# Mutating a 66-residue minibinder against a bacterial Hsp90 ATPase activator homologue domain

The target is the bacterial Activator of Hsp90 ATPase homologue 1/2-like C-terminal domain-containing protein.

Target sequence: MTAASDKHGDKYGQIVGPTEVRFQRLLPGPVEMVWAFLTDSRKRGEWLASGPMDLKPGGKARLSFKHADLSPNKAPAPEKYRNLDAKGHESDHEIIQVEPPRLLAMTWPRNSEVTFELTPQGDHVLLTVTHRRLASRDDMIDVSGGWHSHLDILVERANGRVPPAFWTVFGDLEEEYDRRYPKG

Starting binder, the first reference: MEEREEGLSPEERRELYLRELYEDQKRYARRHGRDEDYLRRRLFSFLSYSGGFSEEEIEEYLRRRR

In silico complex, binder last:
């Protein structure tokens, strides 16, 4: 266990281009197990969103988000997200590229794109998530709070542990990313 | 709120949801001393990425509120 990898270090998203942020997390292998967390509706629903996904270029995906369902541990949503948490939401996506078990890229709302990449590293897998074509710094902050929280939950699920509540992880992450990301 | 949602068309239900999300953000902004320009910027980002609304839907909603 790398307790030396503090939660303020390499687990945080980084701006890697004018319109892009990137997150990296090390997960237990094999790569096919991690691939299932991206592509299987039930396993993806344990950390991100359930829903059908037609895994071919041009294929459609519909993701259903319900943050309260990601953990048996419960925490109240912040006031500003109360109705979002209560009702959840669905969004439509299109598969851009898929190269099992290594790469999945798909469209995301607001004309943005997300790429998931899996790089085997011994008995572990490095997951890289890149969200690009983000329209503003505010957009980068907004998606980063979510990705950080979802990815913390994924790490627990992939290691066979019970994850914390989404809103417990989320805490003050938007404020943290506002401090971390350059203003200018 | 459940009673207001009964009998609504899908479009009316979607607008009600958009309004509910907007009001959550507005209350937060007011409590933390954020102005209307800040609220507007955050609203487009939030409603798009977390609410699943298109930019056109958000723009139309905000236009009708002016």
């Amino acid at each position: 266990m790398t307790a030396a990898s503090d939660k303020h270090g390499d687990k945080y998203g980084q701006i890697v281009g004018p319109t892009e942020v990137r997150f990296q997390r090390l997960l237990p292998g094999p790569v096919e197990m991690v691939w299932a967390f991206l592509t299987d509706s039930r396993k993806r629903g344990e950390w991100l969103a359930s829903g059908p996904m037609d895994l071919k270029p041009g294929g459609k995906a519909r993701l259903s988000f319900k943050h309260a369902d990601l953990s048996p541990n419960k925490a109240p949503a912040p006031e500003k997200y109360r109705n979002l948490d209560a009702k959840g939401h669905e969004s439509d996506h299109e598969i851009i590229q898929v190269e099992p078990p290594r790469l999945l890229a798909m469209t995301w709302p607001r004309n943005s794109e997300v790429t998931f990449e899996l790089t085997p590293q011994g008995d572990h897998v490095l997951l890289t998530v890149t969200h690009r074509r983000l329209a503003s710094r505010d957009d980068m902050i907004d998606v980063s709070g979510g990705w950080h929280s979802h990815l913390d939950i994924l790490v627990e699920r992939a290691n066979g542990r019970v994850p914390p509540a989404f809103w417990t992880v989320f805490g003050d992450l938007e404020e943290e990313y506002d401090r971390r990301y350059p203003k200018g | 709120m459940e009673e207001r949602e009964e009998g609504l068309s899908p479009e009316e239900r979607r607008e009600l949801y958009l309004r509910e999300l907007y009001e959550d953000q507005k209350r937060y902004a007011r409590r933390h001393g954020r102005d209307e320009d800040y609220l507007r910027r955050r609203l487009f980002s939030f409603l798009s990425y977390s609410g699943g609304f298109s930019e056109e839907e958000i723009e139309e909603y905000l236009r009708r509120r002016r």

Every structure and every effect described here was computed with a structural model, not measured; the effects are likely, but they remain unverified predictions.

## 1. Tyr17 and Asp24

The first mutant had glutamate in place of Tyr17 and glutamate in place of Asp24, both on helix 1 of the binder. As for this pair, the binder was predicted to end up binding much worse. In the reference, Tyr17 packed on the target's Lys87 and hydrogen-bonded to the backbone of Gly88, while Asp24 packed on Lys80 and Asn83 and hydrogen-bonded to Asn83. The model placed neither glutamate reliably. Losing the aromatic ring at 17 may have hurt, since glutamate at 24 kept the charge and only added length. The reference stayed as it was.

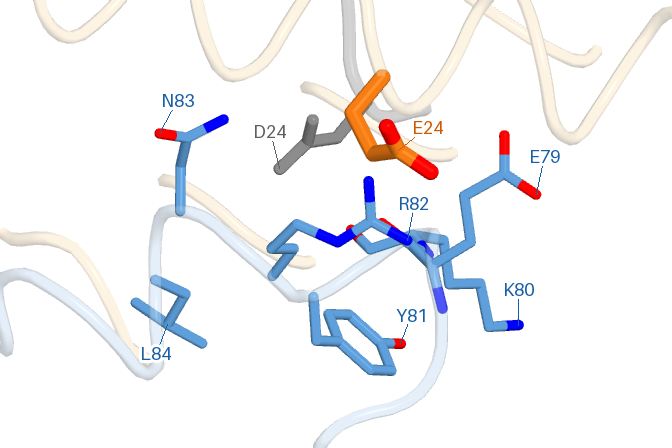
Glutamate (orange) in place of Asp24 (gray), laid onto the earlier design's pose, with target residues Glu79, Lys80, Tyr81, Arg82, Asn83 and Leu84 in blue. The close-ups each come from a single predicted structure, whose polar contacts are dashed; the text goes by what most predictions agree on, which may be fewer bonds.

## 2. Arg31 and Ser45

Next came tyrosine in place of Arg31 on helix 1 and tyrosine in place of Ser45 on helix 2. With both applied to the binder, binding was predicted to go down sharply. Arg31 had formed a salt bridge with the target's Glu79, and Ser45 had packed on Asp139 and hydrogen-bonded to Asp139 and Asp142. The new contacts could not be modelled with confidence. Tyrosine cannot replace arginine's positive charge, and it is far bulkier than serine, so either change could have contributed. The reference was kept.

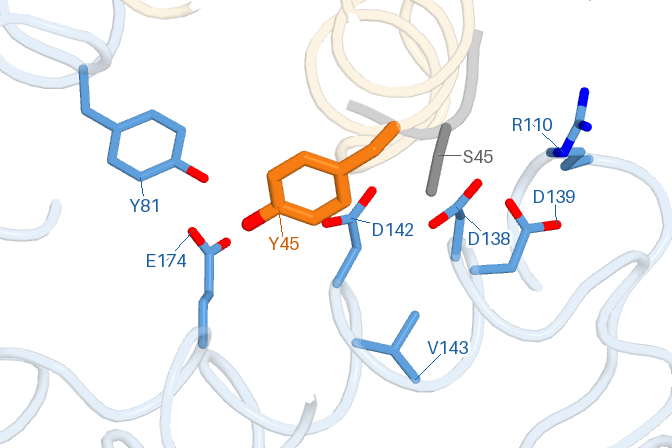
Tyrosine in place of Ser45, laid onto the earlier design's pose, near target residues Tyr81, Arg110, Asp138, Asp139, Asp142, Val143 and Glu174.

## 3. Ser48 and Ser50

This mutant carried aspartate in place of Ser48 and histidine in place of Ser50, both on helix 2. Its engagement with the target was predicted to fade. Ser48 had packed on the target's Arg110; Ser50 had packed on Leu84, and its backbone had hydrogen-bonded to His89. Neither new side chain settled into a dependable position. An aspartate near Arg110 should be attractive on charge alone, so the contacts don't explain the loss. The reference did not change.

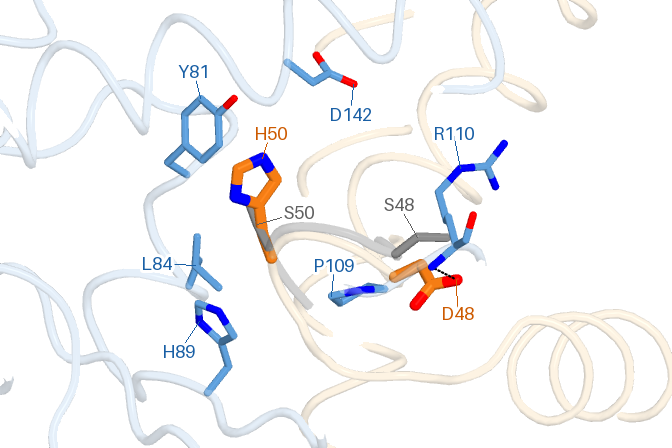
Histidine in place of Ser50 and aspartate in place of Ser48, near target residues Tyr81, Leu84, His89, Pro109, Arg110 and Asp142.

## 4. Ser45 and Ser50

Here lysine stood in place of Ser45, again with histidine in place of Ser50. The mutant's predicted grip on the target was much looser than before. Ser45 lost its modelled contacts with Asp139 and Asp142, and Ser50 those with Leu84 and His89, with nothing reliable in exchange. Lysine's charge ought to suit the acidic residues around position 45, so charge does not account for this result. The reference stood.

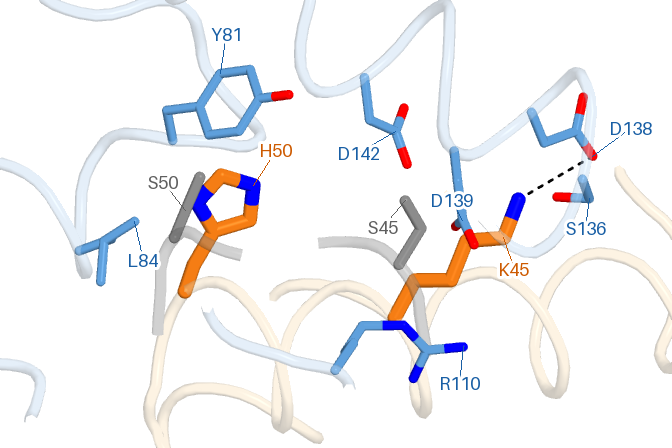
Lysine in place of Ser45 and histidine in place of Ser50, near target residues Tyr81, Leu84, Arg110, Ser136, Asp138, Asp139 and Asp142.

## 5. Tyr28 and Arg41

The fifth mutant had glutamine in place of Tyr28 on helix 1 and valine in place of Arg41 on helix 2. As for these mutations, the binder was expected to end up binding much worse. Tyr28 had packed on the target's Lys80, and Arg41 had formed a salt bridge with Asp138. The replacements had no trustworthy pose. Uncharged valine cannot form that salt bridge, and glutamine has no ring to lay against Lys80; both losses may matter. The reference was retained.

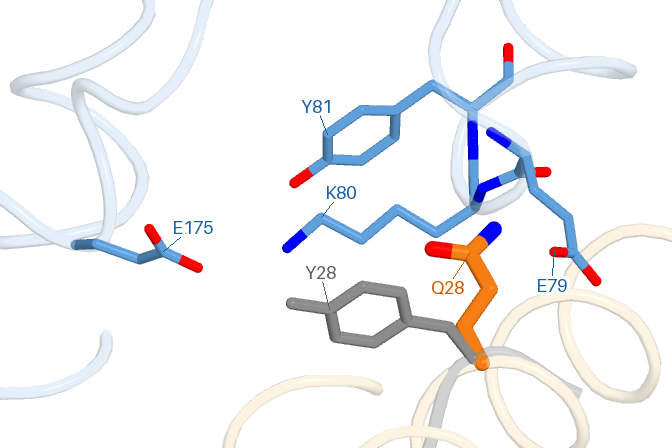
Glutamine in place of Tyr28, laid onto the earlier design's pose, near target residues Glu79, Lys80, Tyr81 and Glu175.

## 6. Arg41 and Phe44

Position 41 was mutated again, with lysine in place of Arg41 and tyrosine in place of Phe44, also on helix 2. With these two applied, predicted binding went down by a large margin. Arg41 had its salt bridge with the target's Asp138, while Phe44 made only slight contact with Arg110. The model was unsure of both new side chains. Lysine keeps the positive charge and tyrosine keeps the ring, so the contacts leave the size of this drop unexplained. The mutant was not carried forward.

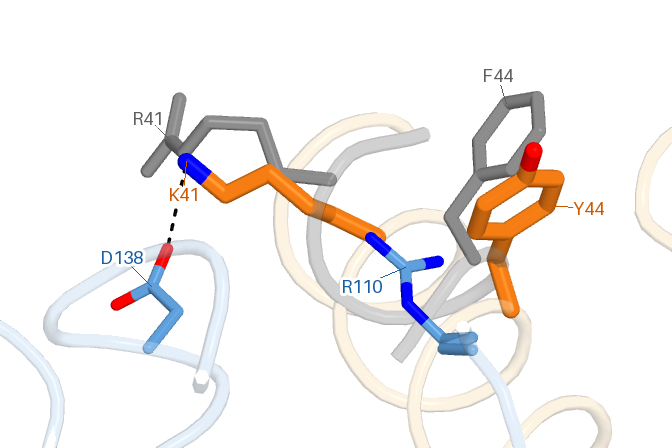
Lysine in place of Arg41 and tyrosine in place of Phe44, near target residues Arg110 and Asp138.

## 7. Glu20 and Gly51

This mutant combined proline in place of Glu20, on helix 1, with threonine in place of Gly51, in the loop after helix 2. Its engagement with the target was predicted to weaken. Glu20 had packed on the target's Asn83 and paired with Lys87 in a salt bridge; Gly51 had only grazed His89. Neither replacement had a clear modelled position. Proline brings no charge for Lys87 and tends to disrupt helices, which probably counted against it. The reference remained in place.

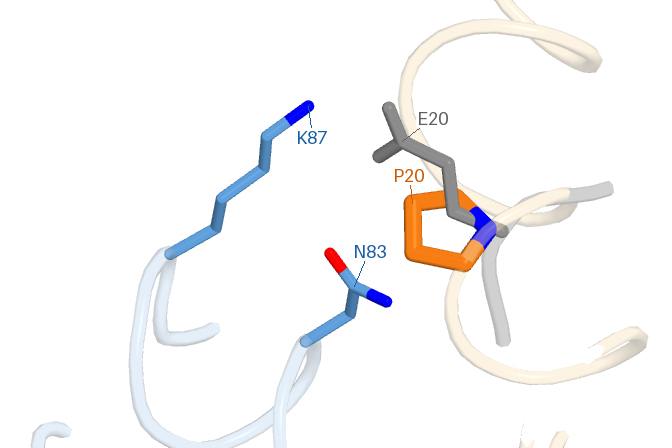
Proline in place of Glu20, laid onto the earlier design's pose, near target residues Asn83 and Lys87.

## 8. Leu21 and Ser45

Two aspartates came next, one in place of Leu21 on helix 1 and one in place of Ser45 on helix 2. The mutant's grip on the target was predicted to be looser than before. Leu21 had packed on the target's Asn83 and Leu84, and Ser45 had contacted Asp139 and Asp142. The aspartates' own contacts were uncertain. One gives up a greasy contact and the other adds negative charge beside acidic residues, so both plausibly hurt. The reference was unchanged.

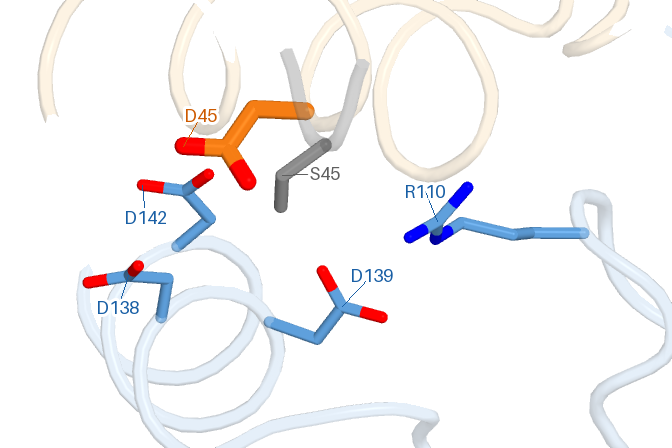
Aspartate in place of Ser45, laid onto the earlier design's pose, near target residues Arg110, Asp138, Asp139 and Asp142.

## 9. Ser48 and Tyr49

Aspartate in place of Ser48 returned, now beside glutamate in place of Tyr49 on helix 2. As for this pair, the binder was predicted to end up binding far worse. Tyr49 had been one of the best-connected residues, packing on the target's Arg110, His131, Leu134, Asp139 and Val143 and hydrogen-bonding to Asp139. No credible placement emerged for either acid. A charged side chain probably suits Leu134 and Val143 poorly, and Asp139 would repel it. The reference held.

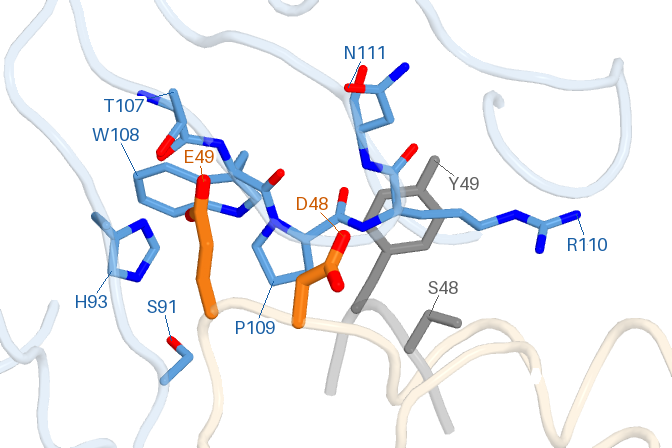
Glutamate in place of Tyr49 and aspartate in place of Ser48, laid onto the earlier design's pose, near target residues Ser91, His93, Thr107, Trp108, Pro109, Arg110 and Asn111.

## 10. Leu21 and Arg42

The tenth mutant had lysine in place of Leu21 on helix 1 and tyrosine in place of Arg42 on helix 2. With both in the binder, binding was predicted to go down strongly. Leu21 had packed on the target's Asn83 and Leu84. Arg42 had formed salt bridges with Asp142 and Glu174, although it also sat near the like-charged Lys80. The new contacts were unclear. Lysine is a poor match for Leu84, and tyrosine lacks the charge for the two acids, a likely double cost. The reference was kept.

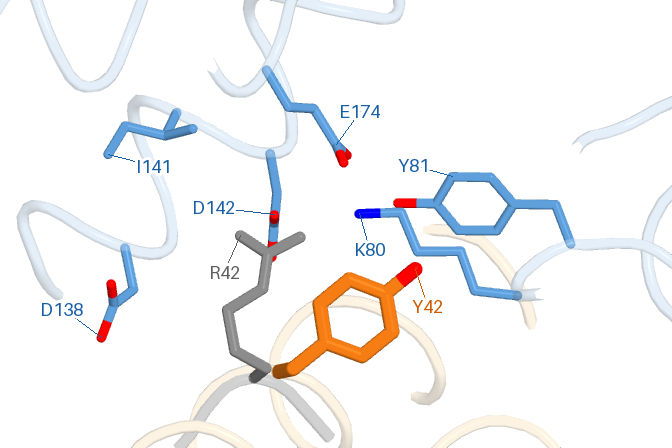
Tyrosine in place of Arg42, laid onto the earlier design's pose, near target residues Lys80, Tyr81, Asp138, Ile141, Asp142 and Glu174.

## 11. Gln25 and Arg42

This mutant carried tryptophan in place of Gln25 on helix 1 and lysine in place of Arg42. Its engagement with the target was predicted to intensify. Gln25 had hydrogen-bonded to the backbone of the target's Lys80; Trp25 kept that bond and also packed on Lys80 and Tyr81. Lys42 held the salt bridge with Asp142 but lost the one with Glu174. The added aromatic surface is the likelier source of the gain, though the two mutations were not separated. Trp25 and Lys42 were carried into the new reference.

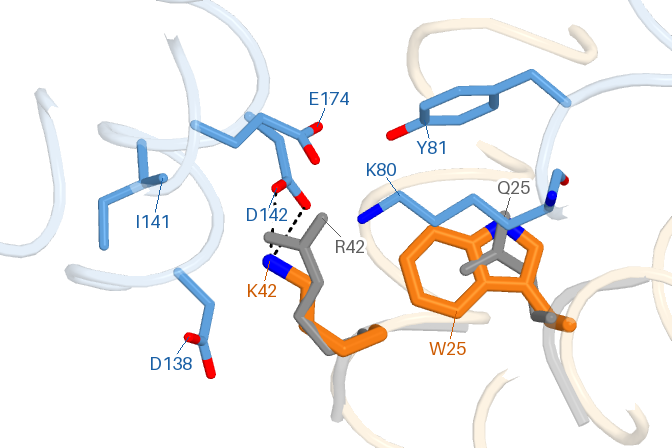
Lysine in place of Arg42 and tryptophan in place of Gln25, near target residues Lys80, Tyr81, Asp138, Ile141, Asp142 and Glu174.

## 12. Tyr17 and Tyr49

Tryptophan in place of Tyr17 was paired with valine in place of Tyr49. The mutant's predicted grip on the target was much looser than before. Tyr17 had packed on the target's Lys87 and bonded to the backbone of Gly88, and Tyr49 had packed on a broad patch from Pro109 to Val143. The model could not fix either new side chain. Valine is much smaller than tyrosine and may have left part of that patch uncovered. The reference, with Trp25 and Lys42, stayed.

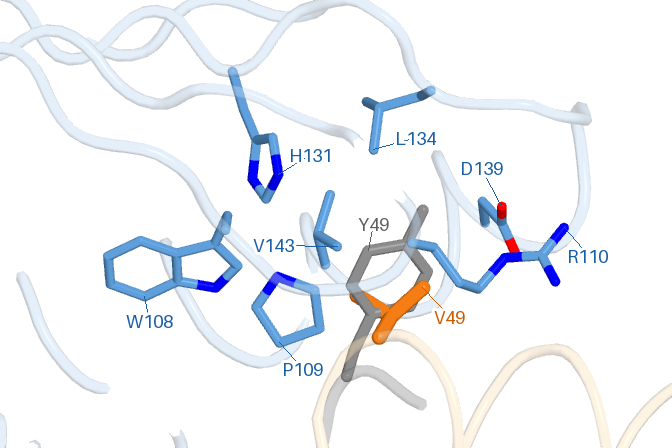
Valine in place of Tyr49, near target residues Trp108, Pro109, Arg110, His131, Leu134, Asp139 and Val143.

## 13. Ser45 and Gly51

Lysine in place of Ser45 was tried again, this time with glutamine in place of Gly51. As for this combination, the binder was predicted to end up binding much worse. Ser45 had its contacts with the target's Asp139 and Asp142, while Gly51 lay only lightly against His89 and Glu90. The replacements' positions were not reliable. As before, lysine's charge looks suitable here, so the contacts give no clear reason. The reference was unchanged.

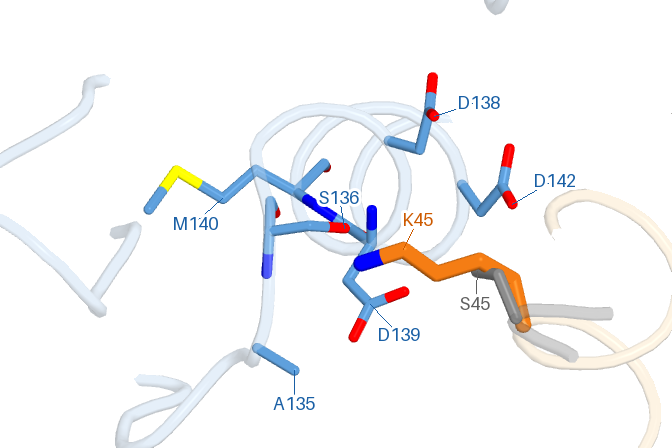
Lysine in place of Ser45, laid onto the earlier design's pose, near target residues Ala135, Ser136, Asp138, Asp139, Met140 and Asp142.

## 14. Tyr28 and Gly52

This mutant had histidine in place of Tyr28 on helix 1 and isoleucine in place of Gly52 in the loop. With both applied, binding was predicted to go up. His28 still packed on the target's Lys80, as Tyr28 had. Gly52 had only brushed Glu90 and Ser91, whereas Ile52 packed on His89. Lys42 also gained a salt bridge with Asp138, while Ser50 lost its backbone bond to His89. Ile52's larger greasy surface may explain the gain, but the pair was not split. Both mutations joined the reference.

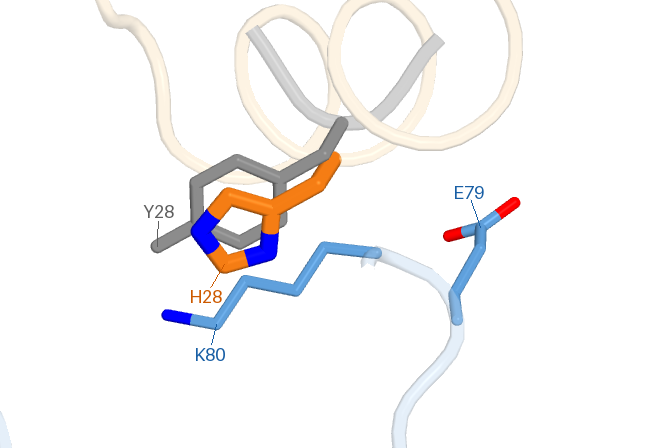
Histidine in place of Tyr28, near target residues Glu79 and Lys80.

## 15. Arg41 and Glu55

Glutamine in place of Arg41 on helix 2 came with arginine in place of Glu55 on helix 3. The mutant's engagement with the target was predicted to fade badly. Arg41's salt bridge with the target's Asp138 became a hydrogen bond. Glu55 had packed on Arg110 and formed a salt bridge with it; Arg55 held no stable contact. Ser48 gained a hydrogen bond to Arg110, evidently not enough. Swapping an attraction to Arg110 for a like charge probably hurt. The reference stayed.

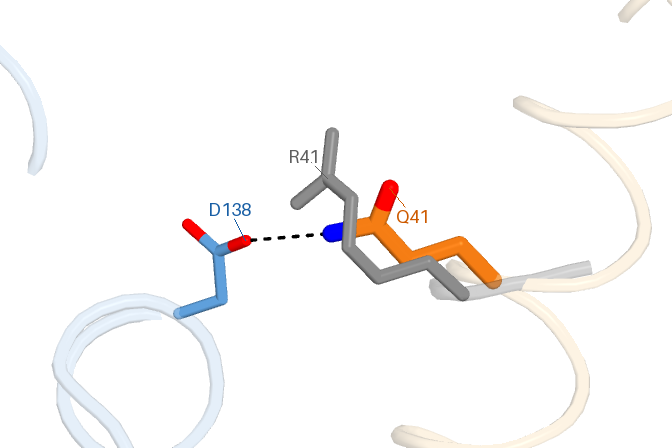
Glutamine in place of Arg41, near target residue Asp138.

## 16. Trp25 and Ser50

Glutamine in place of Trp25 undid an earlier mutation, alongside proline in place of Ser50. The predicted grip on the target was far looser than before. Gln25 kept the bond to the backbone of the target's Lys80 but lost the packing on Lys80 and Tyr81. Pro50 packed on His89, which Ser50 had only skimmed, and Lys42 exchanged its salt bridge with Asp138 for one with Glu174. Losing the tryptophan's aromatic surface is a plausible cause, though Pro50 may share the blame. Trp25 and Ser50 remained in the reference.

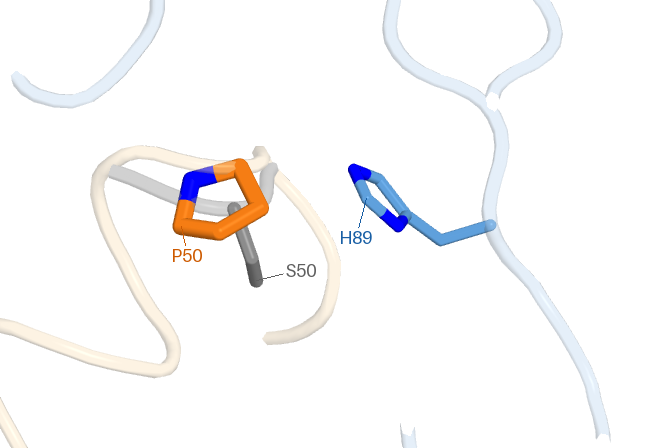
Proline in place of Ser50, near target residue His89.

## 17. Tyr49 and Ser50

Here isoleucine stood in place of Tyr49 and asparagine in place of Ser50. As for these mutations, the binder was predicted to end up binding better. Ile49 gave up hydrogen bonds to the target's Asp139 and the backbone of Ala135, but still packed on Arg110, Leu134, Asp139 and Val143. Asn50 made only slight contacts, much like Ser50. Nearby, Ser45 gained a bond to the backbone of Asp139, and Phe46 packed on Asp142. Greasy packing at 49 may matter more than the lost bonds. Ile49 and Asn50 entered the reference.

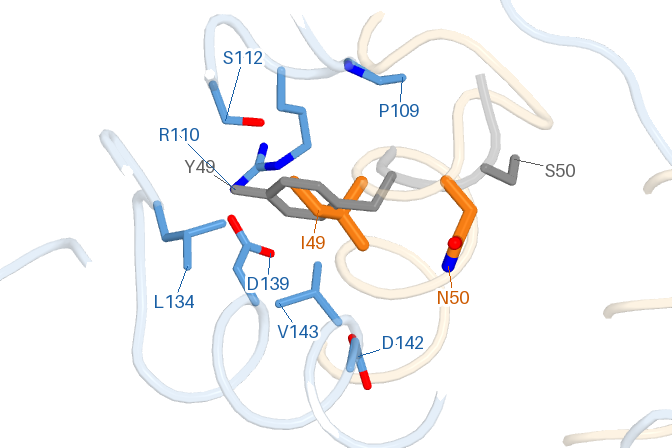
Isoleucine in place of Tyr49 and asparagine in place of Ser50, near target residues Pro109, Arg110, Ser112, Leu134, Asp139, Asp142 and Val143.

## 18. Glu36 and Ser54

The last mutant had aspartate in place of Glu36 on helix 2 and threonine in place of Ser54 in the loop. With both applied, binding was predicted to stay about flat. None of these side chains, old or new, had a lasting contact with the target. Both swaps are also chemically mild, which fits the result. The reference was left alone.

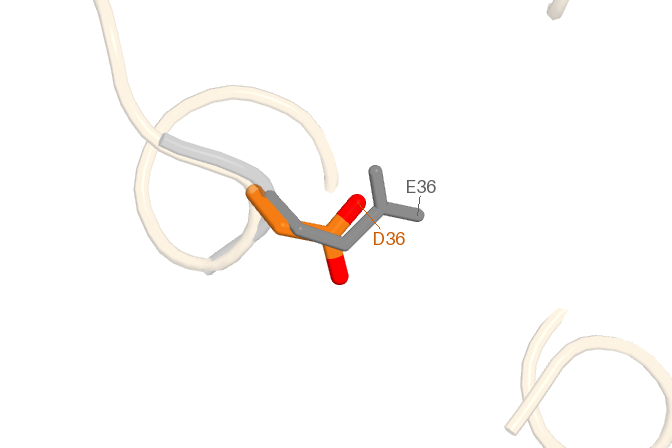
Aspartate in place of Glu36, with no target residue close enough to be drawn.

## The final design and what this target wants

The best design was therefore the mutant from section 17, carrying Trp25, His28, Lys42, Ile49, Asn50 and Ile52. It was predicted to bind far better than the starting binder.

Final binder: MEEREEGLSPEERRELYLRELYEDWKRHARRHGRDEDYLRRKLFSFLSINGIFSEEEIEEYLRRRR

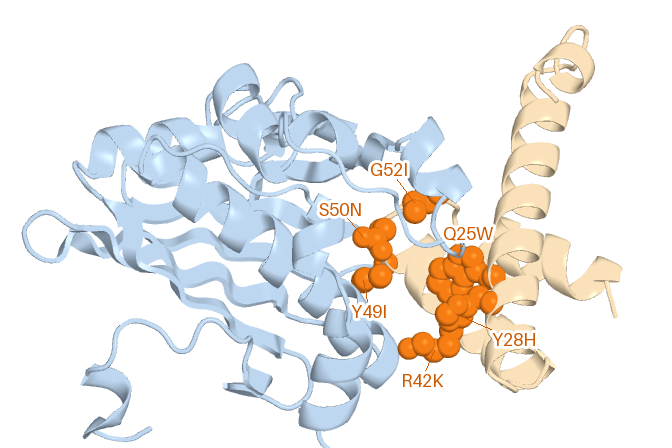
The whole final complex, with the target in pale blue, the binder in pale orange and the side chains that differ from the start as orange spheres.

On helix 1, the predictions favor an aromatic side chain at 25 against the target's Lys80 and Tyr81, and a greasy one at 21 against Leu84, where both aspartate and lysine came with losses. Asp24 and Arg31 are best kept for Asn83 and Glu79. At 28, histidine came with a gain and glutamine with a loss.

On helix 2, positive charge at 41 and 42 faces the acidic Asp138 and Asp142. Arginine looks safest at 41, where lysine, glutamine and valine all came with large losses; lysine is acceptable at 42. Ser45 is best left alone, since tyrosine, lysine and aspartate all accompanied worse binding. Position 49 seems to want a sizeable greasy side chain: isoleucine came with a gain, valine and glutamate with large losses. Beyond the helix, Ile52 looks useful against His89, and Glu55 suits Arg110.

The predictions advise against acids at 45 and 49, proline at 20 and arginine at 55. Nearly all these mutations were tried in pairs, so each lesson about a single position remains tentative.